# Lab notebook: a two-helix minibinder against a nucleotidyltransferase family protein

The target was a nucleotidyltransferase family protein from Pseudomonadota, possibly one domain of a longer chain. Enzymes of this family transfer nucleotides onto other molecules.

Target sequence: MKPSQVLQEQHDRIVAIMREHARLSNLRVFGSVARGEDTDASDIDFVVDPAPHTTLLDLAGLRLDLQGLFGPYRIKVDLATPRALPKRAREQILSEAKPV

The site combined a greasy helical patch (Leu56, Leu57, Leu59, Ala60, Leu64) with charged neighbors: Arg63 and Asp65 on one side, Arg83, Lys87 and Arg90 on the other. Leu85 and Pro86 lay in a loop between.

The binder was an 80-residue minibinder with two helices joined by an acidic loop.

Starting sequence: SRREREELREQAERFIARGEQLNQVMARWIERQARELAEDDDEDDEREERIRTLERQIREAGGFRFFRAPLKRRVEPLFQ

A model of the two together, with the target as the first chain:
Amino acid sequence: MKPSQVLQEQHDRIVAIMREHARLSNLRVFGSVARGEDTDASDIDFVVDPAPHTTLLDLAGLRLDLQGLFGPYRIKVDLATPRALPKRAREQILSEAKPV
Amino acid sequence: SRREREELREQAERFIARGEQLNQVMARWIERQARELAEDDDEDDEREERIRTLERQIREAGGFRFFRAPLKRRVEPLFQ
């Protein structure tokens, strides 16, 4: 099953996950999913906005919860913040990113 | 009761497993950021901020008491 299909089917559970991560907001997808080019072999790439004082543990918790949702479909989850994106690709990635 | 002890043991096992997974995610994040910084030749204000952020994240991860030593072993070689 493609990541884009799982994303659509599991939308309510993703929303519920985000409510448990108060310091993280504006979850978006980028990469092949955002461009409509994903396949059964594709990863799913997320970018999220951290509030002030967000810790690495906060980010790791979200990534792990999202991975738990996509893992049963054998889909690898990647999670980034804007500042963790490569500088040269950051503006393009953020411009193509689509809200979950 | 026997049921209560079994439930507590199962809860403890789930807690330990999640802590181990969190440690692995944090370590991989730090390793990736360190590798990208080592390979990036641009020396600007953003690079300095990313270095300070990474230093803070390493310190935060090291304060995650149950996983402190394994994290250090995984990241130290990246800075040589």

In the starting model, binder helix 1 laid Leu22, Val25, Met26, Trp29 and Ile30 over the greasy patch, while binder Arg18 paired with target Asp65. Acidic residues in the loop and helix 2 faced the target's basic side. All structures and outcomes here were computed, not measured: each effect came from comparing how a structure prediction model rated the interfaces.

## 1. Ala12→Gly + Glu36→Met + Phe67→Trp

Glu36, on helix 1, made only marginal contact with target Ala84. Ala12 (helix 1) and Phe67 (helix 2) touched nothing on the target.

With these three mutations, the binder likely ranked above the parent sequence, and it became the new parent. Met36 now rested against target Pro86, while positions 12 and 67 stayed out of contact. A nonpolar side chain probably suited Pro86 better than a charged one, though the three mutations were not separated.

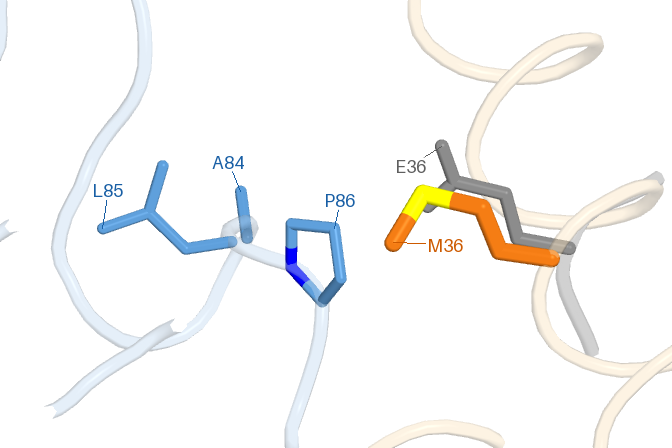
Close-up of Glu36→Met, with the old side chain in gray, the new one in orange and target residues Ala84, Leu85 and Pro86 in blue. In every panel, a dashed line is a polar contact in that particular model; only those that persist from model to model count as bonds in the text.

## 2. Ile16→Val + Val25→Ile + Gln33→Glu + Arg50→Ala

Three of these positions were on helix 1. Val25 lay against target Ala60 and Arg63, Gln33 hydrogen-bonded to the backbone of Ala84, and Ile16 had no contact. Arg50, on helix 2, sat near target Arg90, a pairing of like charges.

This variant was predicted to engage the target far less strongly than the parent sequence did, so the parent was kept. The model could not place the binder reliably, leaving no contacts to interpret. Losing the Gln33 hydrogen bond may have contributed, but the cause stayed open.

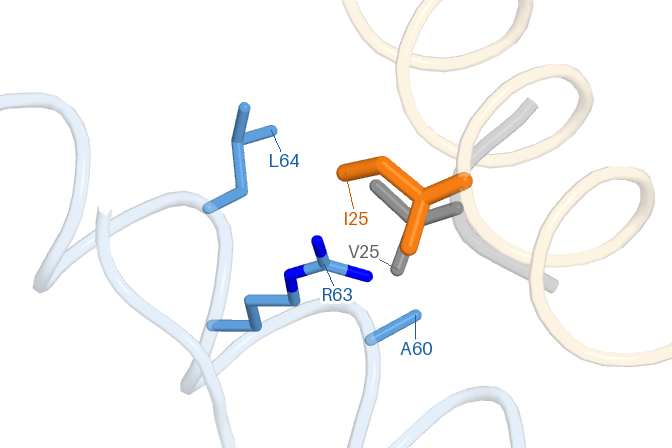
Close-up of Val25→Ile, shown with target residues Ala60, Arg63 and Leu64.

## 3. Glu4→Pro + Val25→Ile + Gly62→Ala + Pro77→Ala

Val25 again started against target Ala60 and Arg63. Glu4 on helix 1, and Gly62 and Pro77 on helix 2, were away from the interface.

Evaluated with all four mutations, this binder was predicted to bind more strongly than the parent sequence, and it was carried forward. Ile25 kept both earlier contacts and added target Leu64. The larger nonpolar side chain plausibly covered more of the greasy patch, but the three mutations outside the interface could also have helped.

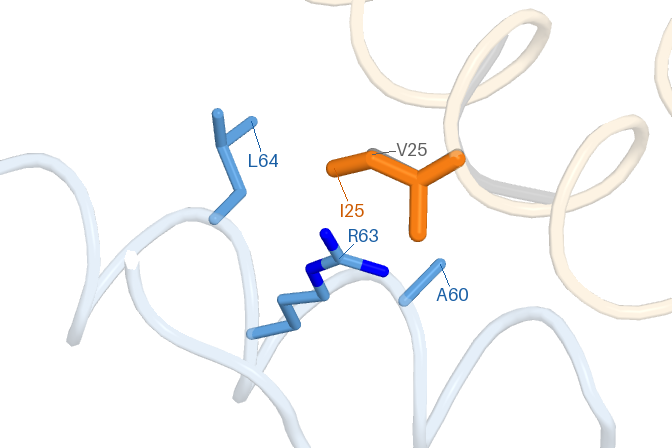
Close-up of Val25→Ile in this candidate, shown with target residues Ala60, Arg63 and Leu64.

## 4. Ala17→Arg + Glu20→Asp + Asn23→Ile + Gln57→His

Gln57, on helix 2, lay against target Leu56. The other three positions, all on helix 1, had no target contact.

If these mutations were made, binding to the target was likely to be better, and this candidate became the parent. His57 kept the Leu56 contact. Elsewhere, binder Trp29 exchanged target Ala80 and Ala84 for Leu79, and Gln33 gave up its hydrogen bond to the Ala84 backbone while Arg50 gained one to the backbone of Leu85. With contacts both won and lost, the model did not show which change mattered.

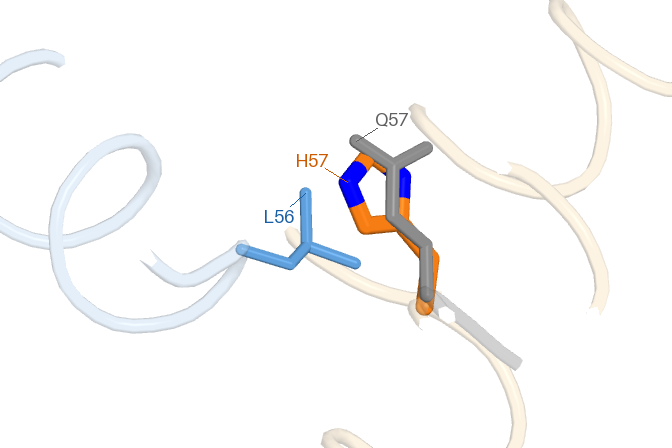
Close-up of Gln57→His, shown with target residue Leu56.

## 5. Arg18→Ala + Gln21→Arg + Arg32→Glu + Glu60→Asp

On helix 1, Arg18 paired with target Asp65 and covered Leu64, Gln21 also lay on Leu64, and Arg32 only grazed Leu79. On helix 2, Glu60 touched Thr55 and hydrogen-bonded to the backbone of Leu56.

Once these mutations were in the sequence, affinity was predicted to be far lower, and the parent sequence stood. Arg21 still lay on Leu64, and Asp60 kept its hydrogen bond. Ala18, however, had lost the salt bridge and nearly all contact with Leu64. Leaving Asp65 without its positive partner was the likeliest cost, although four mutations shared the result.

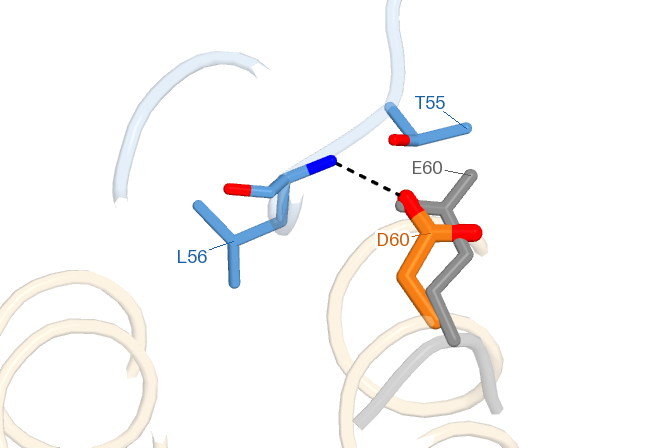
Close-up of Glu60→Asp, shown with target residues Thr55 and Leu56.

## 6. Gln33→Glu + Met36→Glu + Ala61→Leu + Leu78→Arg

Met36 lay against target Pro86. Gln33 on helix 1, and Ala61 and Leu78 on helix 2, had no steady contact in the current parent.

With this set, the binder likely ranked alongside the parent sequence, which was retained. Glu36 no longer reached Pro86, and Arg50 lost its hydrogen bond to the Leu85 backbone. In return, Trp29 reached target Ala60 and Arg63, and binder Arg32 paired with target Asp78. These gains may have offset the losses, so the Met36 contact did not look indispensable.

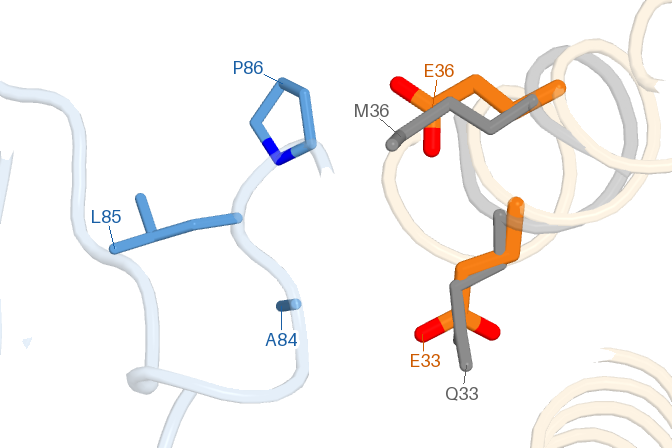
Close-up of Met36→Glu and Gln33→Glu, shown with target residues Ala84, Leu85 and Pro86.

## 7. Ile30→Thr + Glu46→Gly + Glu49→Gln + Arg56→Met

Ile30, on helix 1, covered target Leu56. On helix 2, Glu46 paired with Arg83 and Arg90 and lay along Lys87, Glu49 also paired with Arg83, and Arg56 brushed Thr54.

This variant was predicted to engage the target less strongly than the parent sequence did, and it was set aside. Gly46 and Gln49 made no steady contact, and Thr30 held only a trace of the Leu56 contact. The loss of negative charge opposite a basic surface probably hurt, with the smaller, more polar Thr30 a possible second cause.

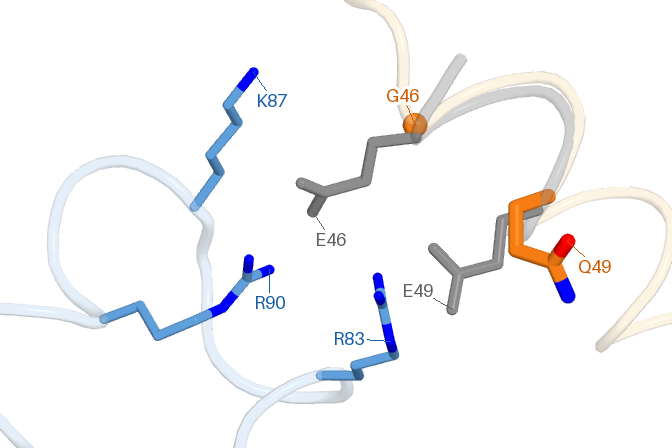
Close-up of Glu46→Gly and Glu49→Gln, shown with target residues Arg83, Lys87 and Arg90.

## 8. Leu22→Val + Asp42→Met + Glu60→Tyr + Phe64→Met

Leu22, on helix 1, touched target Leu57, Ala60 and Leu64. Asp42, in the loop, paired with Lys87. On helix 2, Glu60 held Thr55 and the Leu56 backbone, and Phe64 lay on Leu57.

Evaluated together, these mutations gave a binder predicted to bind far more weakly than the parent sequence, which remained in place. Val22 kept only Leu57, and both loop salt bridges to Lys87, from Asp42 and Asp44, were gone. Tyr60 found Leu56 and Leu57, and Met64 kept Leu57. Lost greasy coverage and lost charge pairing were both plausible causes.

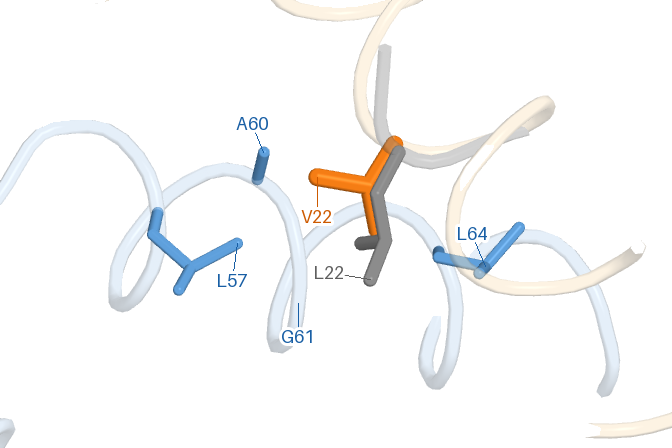
Close-up of Leu22→Val, shown with target residues Leu57, Ala60, Gly61 and Leu64.

## 9. Glu7→Ser + Arg17→Glu + Arg50→Leu + Trp67→Phe

Arg50 hydrogen-bonded to the backbone of target Leu85 while sitting near the like-charged Arg90. Glu7 and Arg17 on helix 1, and Trp67 on helix 2, had no target contact.

If these mutations were made, binding was likely to be far poorer, so the parent sequence was kept. The model gave no dependable placement. With three of the four positions outside the interface, the contacts did not explain so large a drop.

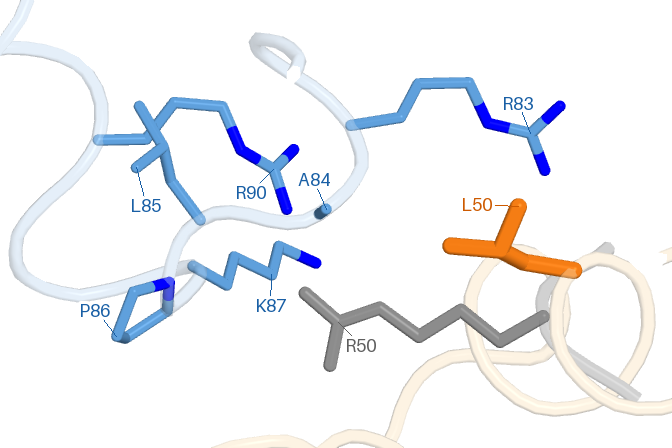
Close-up of Arg50→Leu, shown with target residues Arg83, Ala84, Leu85, Pro86, Lys87 and Arg90.

## 10. Gln21→Gly + Leu22→Ile + Met36→Gln + Glu49→Thr

Gln21 lay on target Leu64, Leu22 on Leu57, Ala60 and Leu64, and Met36 on Pro86, while Glu49 paired with Arg83.

Once these mutations were made, affinity was predicted to be lower, and the parent sequence was retained. Gly21 hardly met Leu64, Ile22 held Leu57 and Gly61 but not Ala60 or Leu64, and Gln36 missed Pro86. Thr49 could not form a salt bridge, and Glu46 also lost its pairing with Arg83. Thinner coverage of Leu64 and an unpaired Arg83 probably both counted.

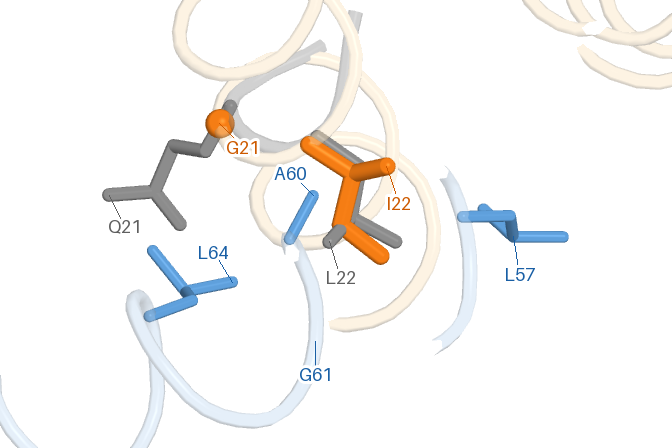
Close-up of Leu22→Ile and Gln21→Gly, shown with target residues Leu57, Ala60, Gly61 and Leu64.

## 11. Arg18→Gln + Arg32→Val + Glu46→Asn + Arg50→Tyr

Arg18 paired with target Asp65, Glu46 with Arg83 and Arg90, and Arg50 hydrogen-bonded to the Leu85 backbone. Arg32 only skimmed Leu79.

With these mutations, the binder likely ranked far below the parent sequence, which stayed unchanged. No reliable arrangement emerged. Gln18 and Asn46 are uncharged and could not have kept the salt bridges, a reasonable but unproven explanation.

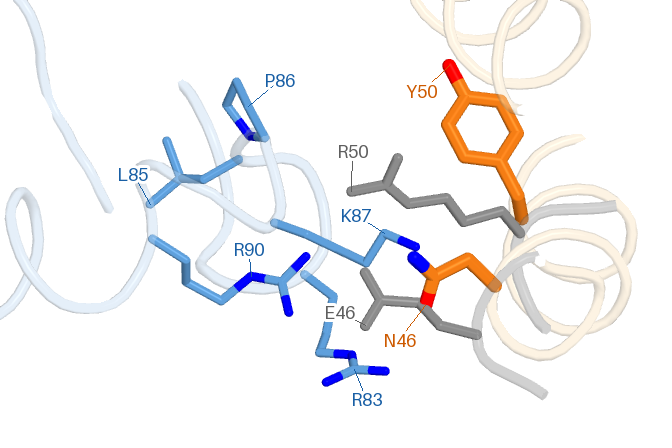
Close-up of Glu46→Asn and Arg50→Tyr, with the variant laid onto the earlier design's pose, shown with target residues Arg83, Leu85, Pro86, Lys87 and Arg90.

## 12. Arg18→Asn + Glu49→Met + Arg50→Met + Arg56→Met

The old residues offered Arg18's pairing with target Asp65, Glu49's with Arg83, Arg50's hydrogen bond to the Leu85 backbone and Arg56's faint touch on Thr54.

This variant was predicted to engage the target far less strongly than the parent sequence did, and it was not adopted. Asn18 still lay on Leu64 and Met49 on Arg83, but neither carried the needed charge. Glu46 lost its Arg83 pairing too. Touching without charge pairing was apparently not enough.

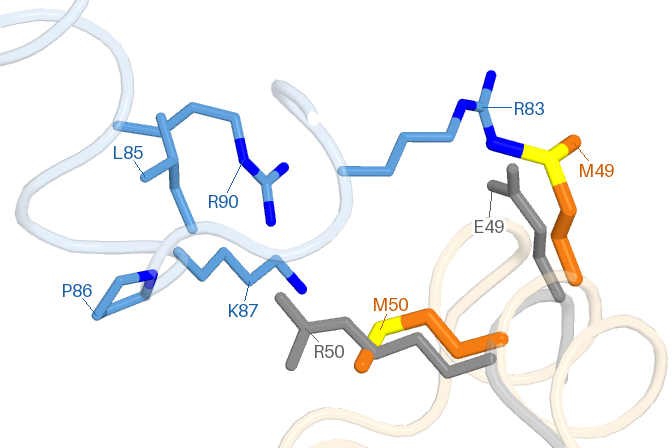
Close-up of Arg50→Met and Glu49→Met, shown with target residues Arg83, Leu85, Pro86, Lys87 and Arg90.

## 13. Ser1→Met + Gln33→Glu + Leu37→Ile + Arg50→Ala

Only Arg50 had a steady target contact, its hydrogen bond to the Leu85 backbone. Ser1 was in the loop at the chain start, with Gln33 and Leu37 on helix 1.

Evaluated as a set, these mutations gave a binder predicted to bind about as strongly as the parent sequence, which was kept. Ala50 made no contact, and Glu49 lost its salt bridge to Arg83, though Glu46 kept its own. Trp29 gained Ala80 and Met36 gained Ala84. Removing Arg50 also removed a positive charge near Arg90, which may have balanced the lost hydrogen bond.

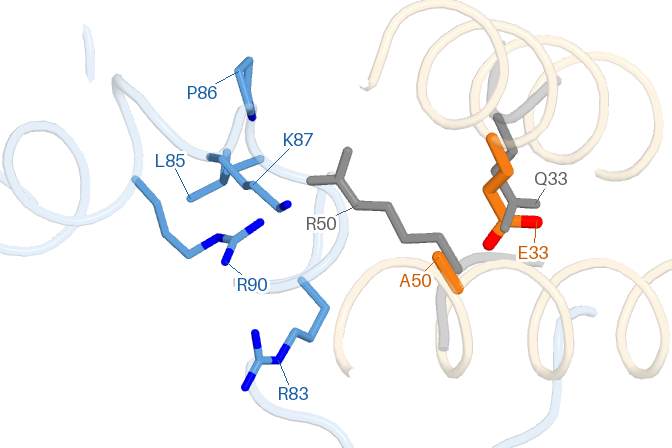
Close-up of Arg50→Ala and Gln33→Glu, shown with target residues Arg83, Leu85, Pro86, Lys87 and Arg90.

## 14. Glu7→Thr + Asp42→Glu + Arg50→Ala + Trp67→Phe

Asp42 paired with target Lys87, and Arg50 hydrogen-bonded to the Leu85 backbone. Glu7 and Trp67 had no target contact.

If these mutations were made, binding was likely to be comparable, and the parent sequence was retained. Glu42 preserved the Lys87 salt bridge, as expected from its matching charge. Ala50 again made no contact, without a predicted net penalty.

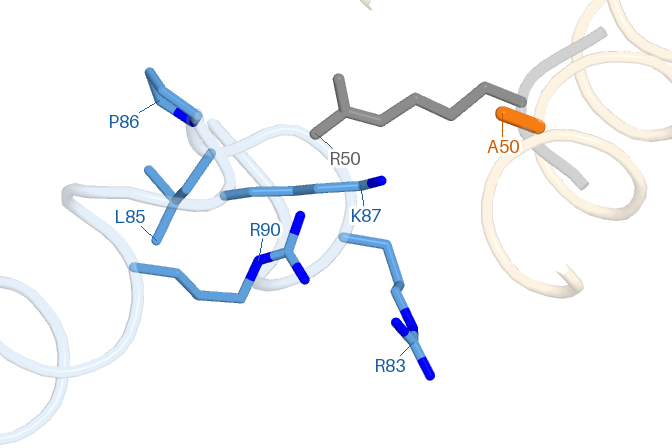
Close-up of Arg50→Ala in this candidate, shown with target residues Arg83, Leu85, Pro86, Lys87 and Arg90.

## 15. Arg18→His + Gln21→Thr + Met36→Phe

Arg18 paired with target Asp65 and lay on Leu64, Gln21 shared Leu64, and Met36 covered Pro86.

Once these mutations were in place, affinity was predicted to be lower, and the parent sequence stood. Phe36 kept Pro86, and His18 kept Leu64 but not the salt bridge. Thr21 scarcely reached Leu64. The weakened hold on Asp65 and Leu64 was the likelier cause.

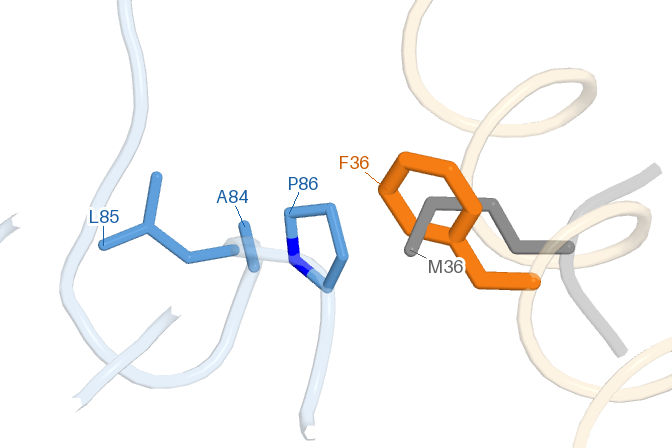
Close-up of Met36→Phe, shown with target residues Ala84, Leu85 and Pro86.

## 16. Leu22→Tyr + Ile25→Tyr + Asp44→Tyr + Glu60→Tyr

Leu22 and Ile25 covered target Ala60 and Leu64, with Leu22 also on Leu57 and Ile25 on Arg63. Asp44 paired with Lys87, and Glu60 hydrogen-bonded to the Leu56 backbone.

With four tyrosines, the binder likely ranked far below the parent sequence, which was kept. The model found no trustworthy placement. Bulky, partly polar rings probably fitted the greasy patch poorly, and Tyr44 could not replace a negative charge.

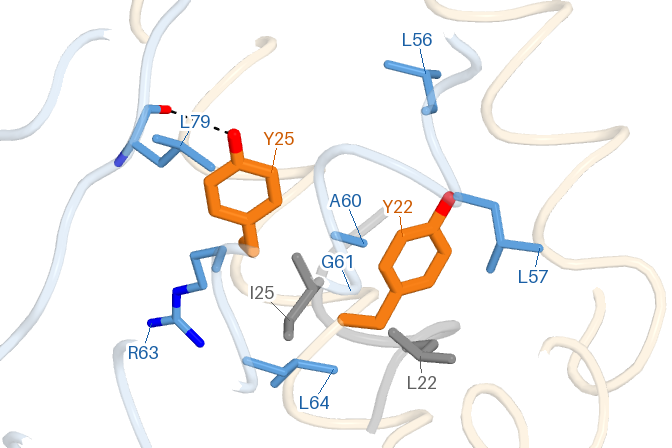
Close-up of Leu22→Tyr and Ile25→Tyr, shown with target residues Leu56, Leu57, Ala60, Gly61, Arg63, Leu64 and Leu79.

## The final design

The overall best was the parent sequence established by candidate 4, carrying the mutations of candidates 1, 3 and 4. It was predicted to bind far better than the starting design.

Final sequence: SRRPREELREQGERFIRRGDQLIQIMARWIERQARMLAEDDDEDDEREERIRTLERHIREAAGFRFWRAPLKRRVEALFQ

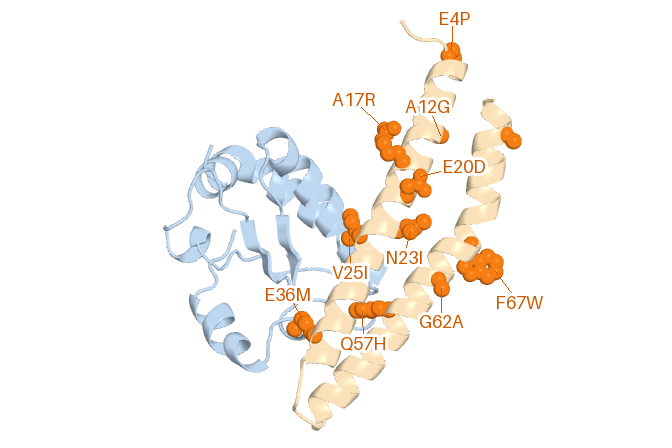
The whole final complex, with the target in pale blue, the binder in pale orange and the side chains that differ from the start as orange spheres.

## What this target wants from a binder

The predictions favored a nonpolar stripe on helix 1 against Leu56, Leu57, Ala60 and Leu64. Leu22 and Ile25 were the best residues found at their positions; valine, isoleucine and tyrosine at 22 all appeared in weaker sets. Ile30 seemed worth keeping, while Met26 and Trp29 were central contacts that were never mutated.

Position 18 favored arginine, to pair with Asp65. Alanine, glutamine, asparagine and histidine all came in weaker candidates, though always alongside other mutations. Beside it, Gln21 helped cover Leu64, and glycine or threonine covered it poorly.

The basic side favored acidic residues: Asp42 or Glu42, and Asp44, for Lys87, with Glu46 and Glu49 for Arg83. Losing Glu49's salt bridge was tolerated when Glu46 kept its own, whereas sets in which both were lost ranked lower. Glu60 also seemed worth keeping, since aspartate and tyrosine there appeared only in much weaker sets.

Other positions were more forgiving. Arg50 could become alanine without a predicted net loss, but leucine, tyrosine and methionine appeared in failing sets. Met36 suited Pro86, yet glutamate was tolerated in one combination. The main things to avoid were uncharged replacements at the salt bridges and small or bulky polar residues in the greasy stripe. Because mutations were always grouped, each lesson remains a modelled tendency, best tested one mutation at a time.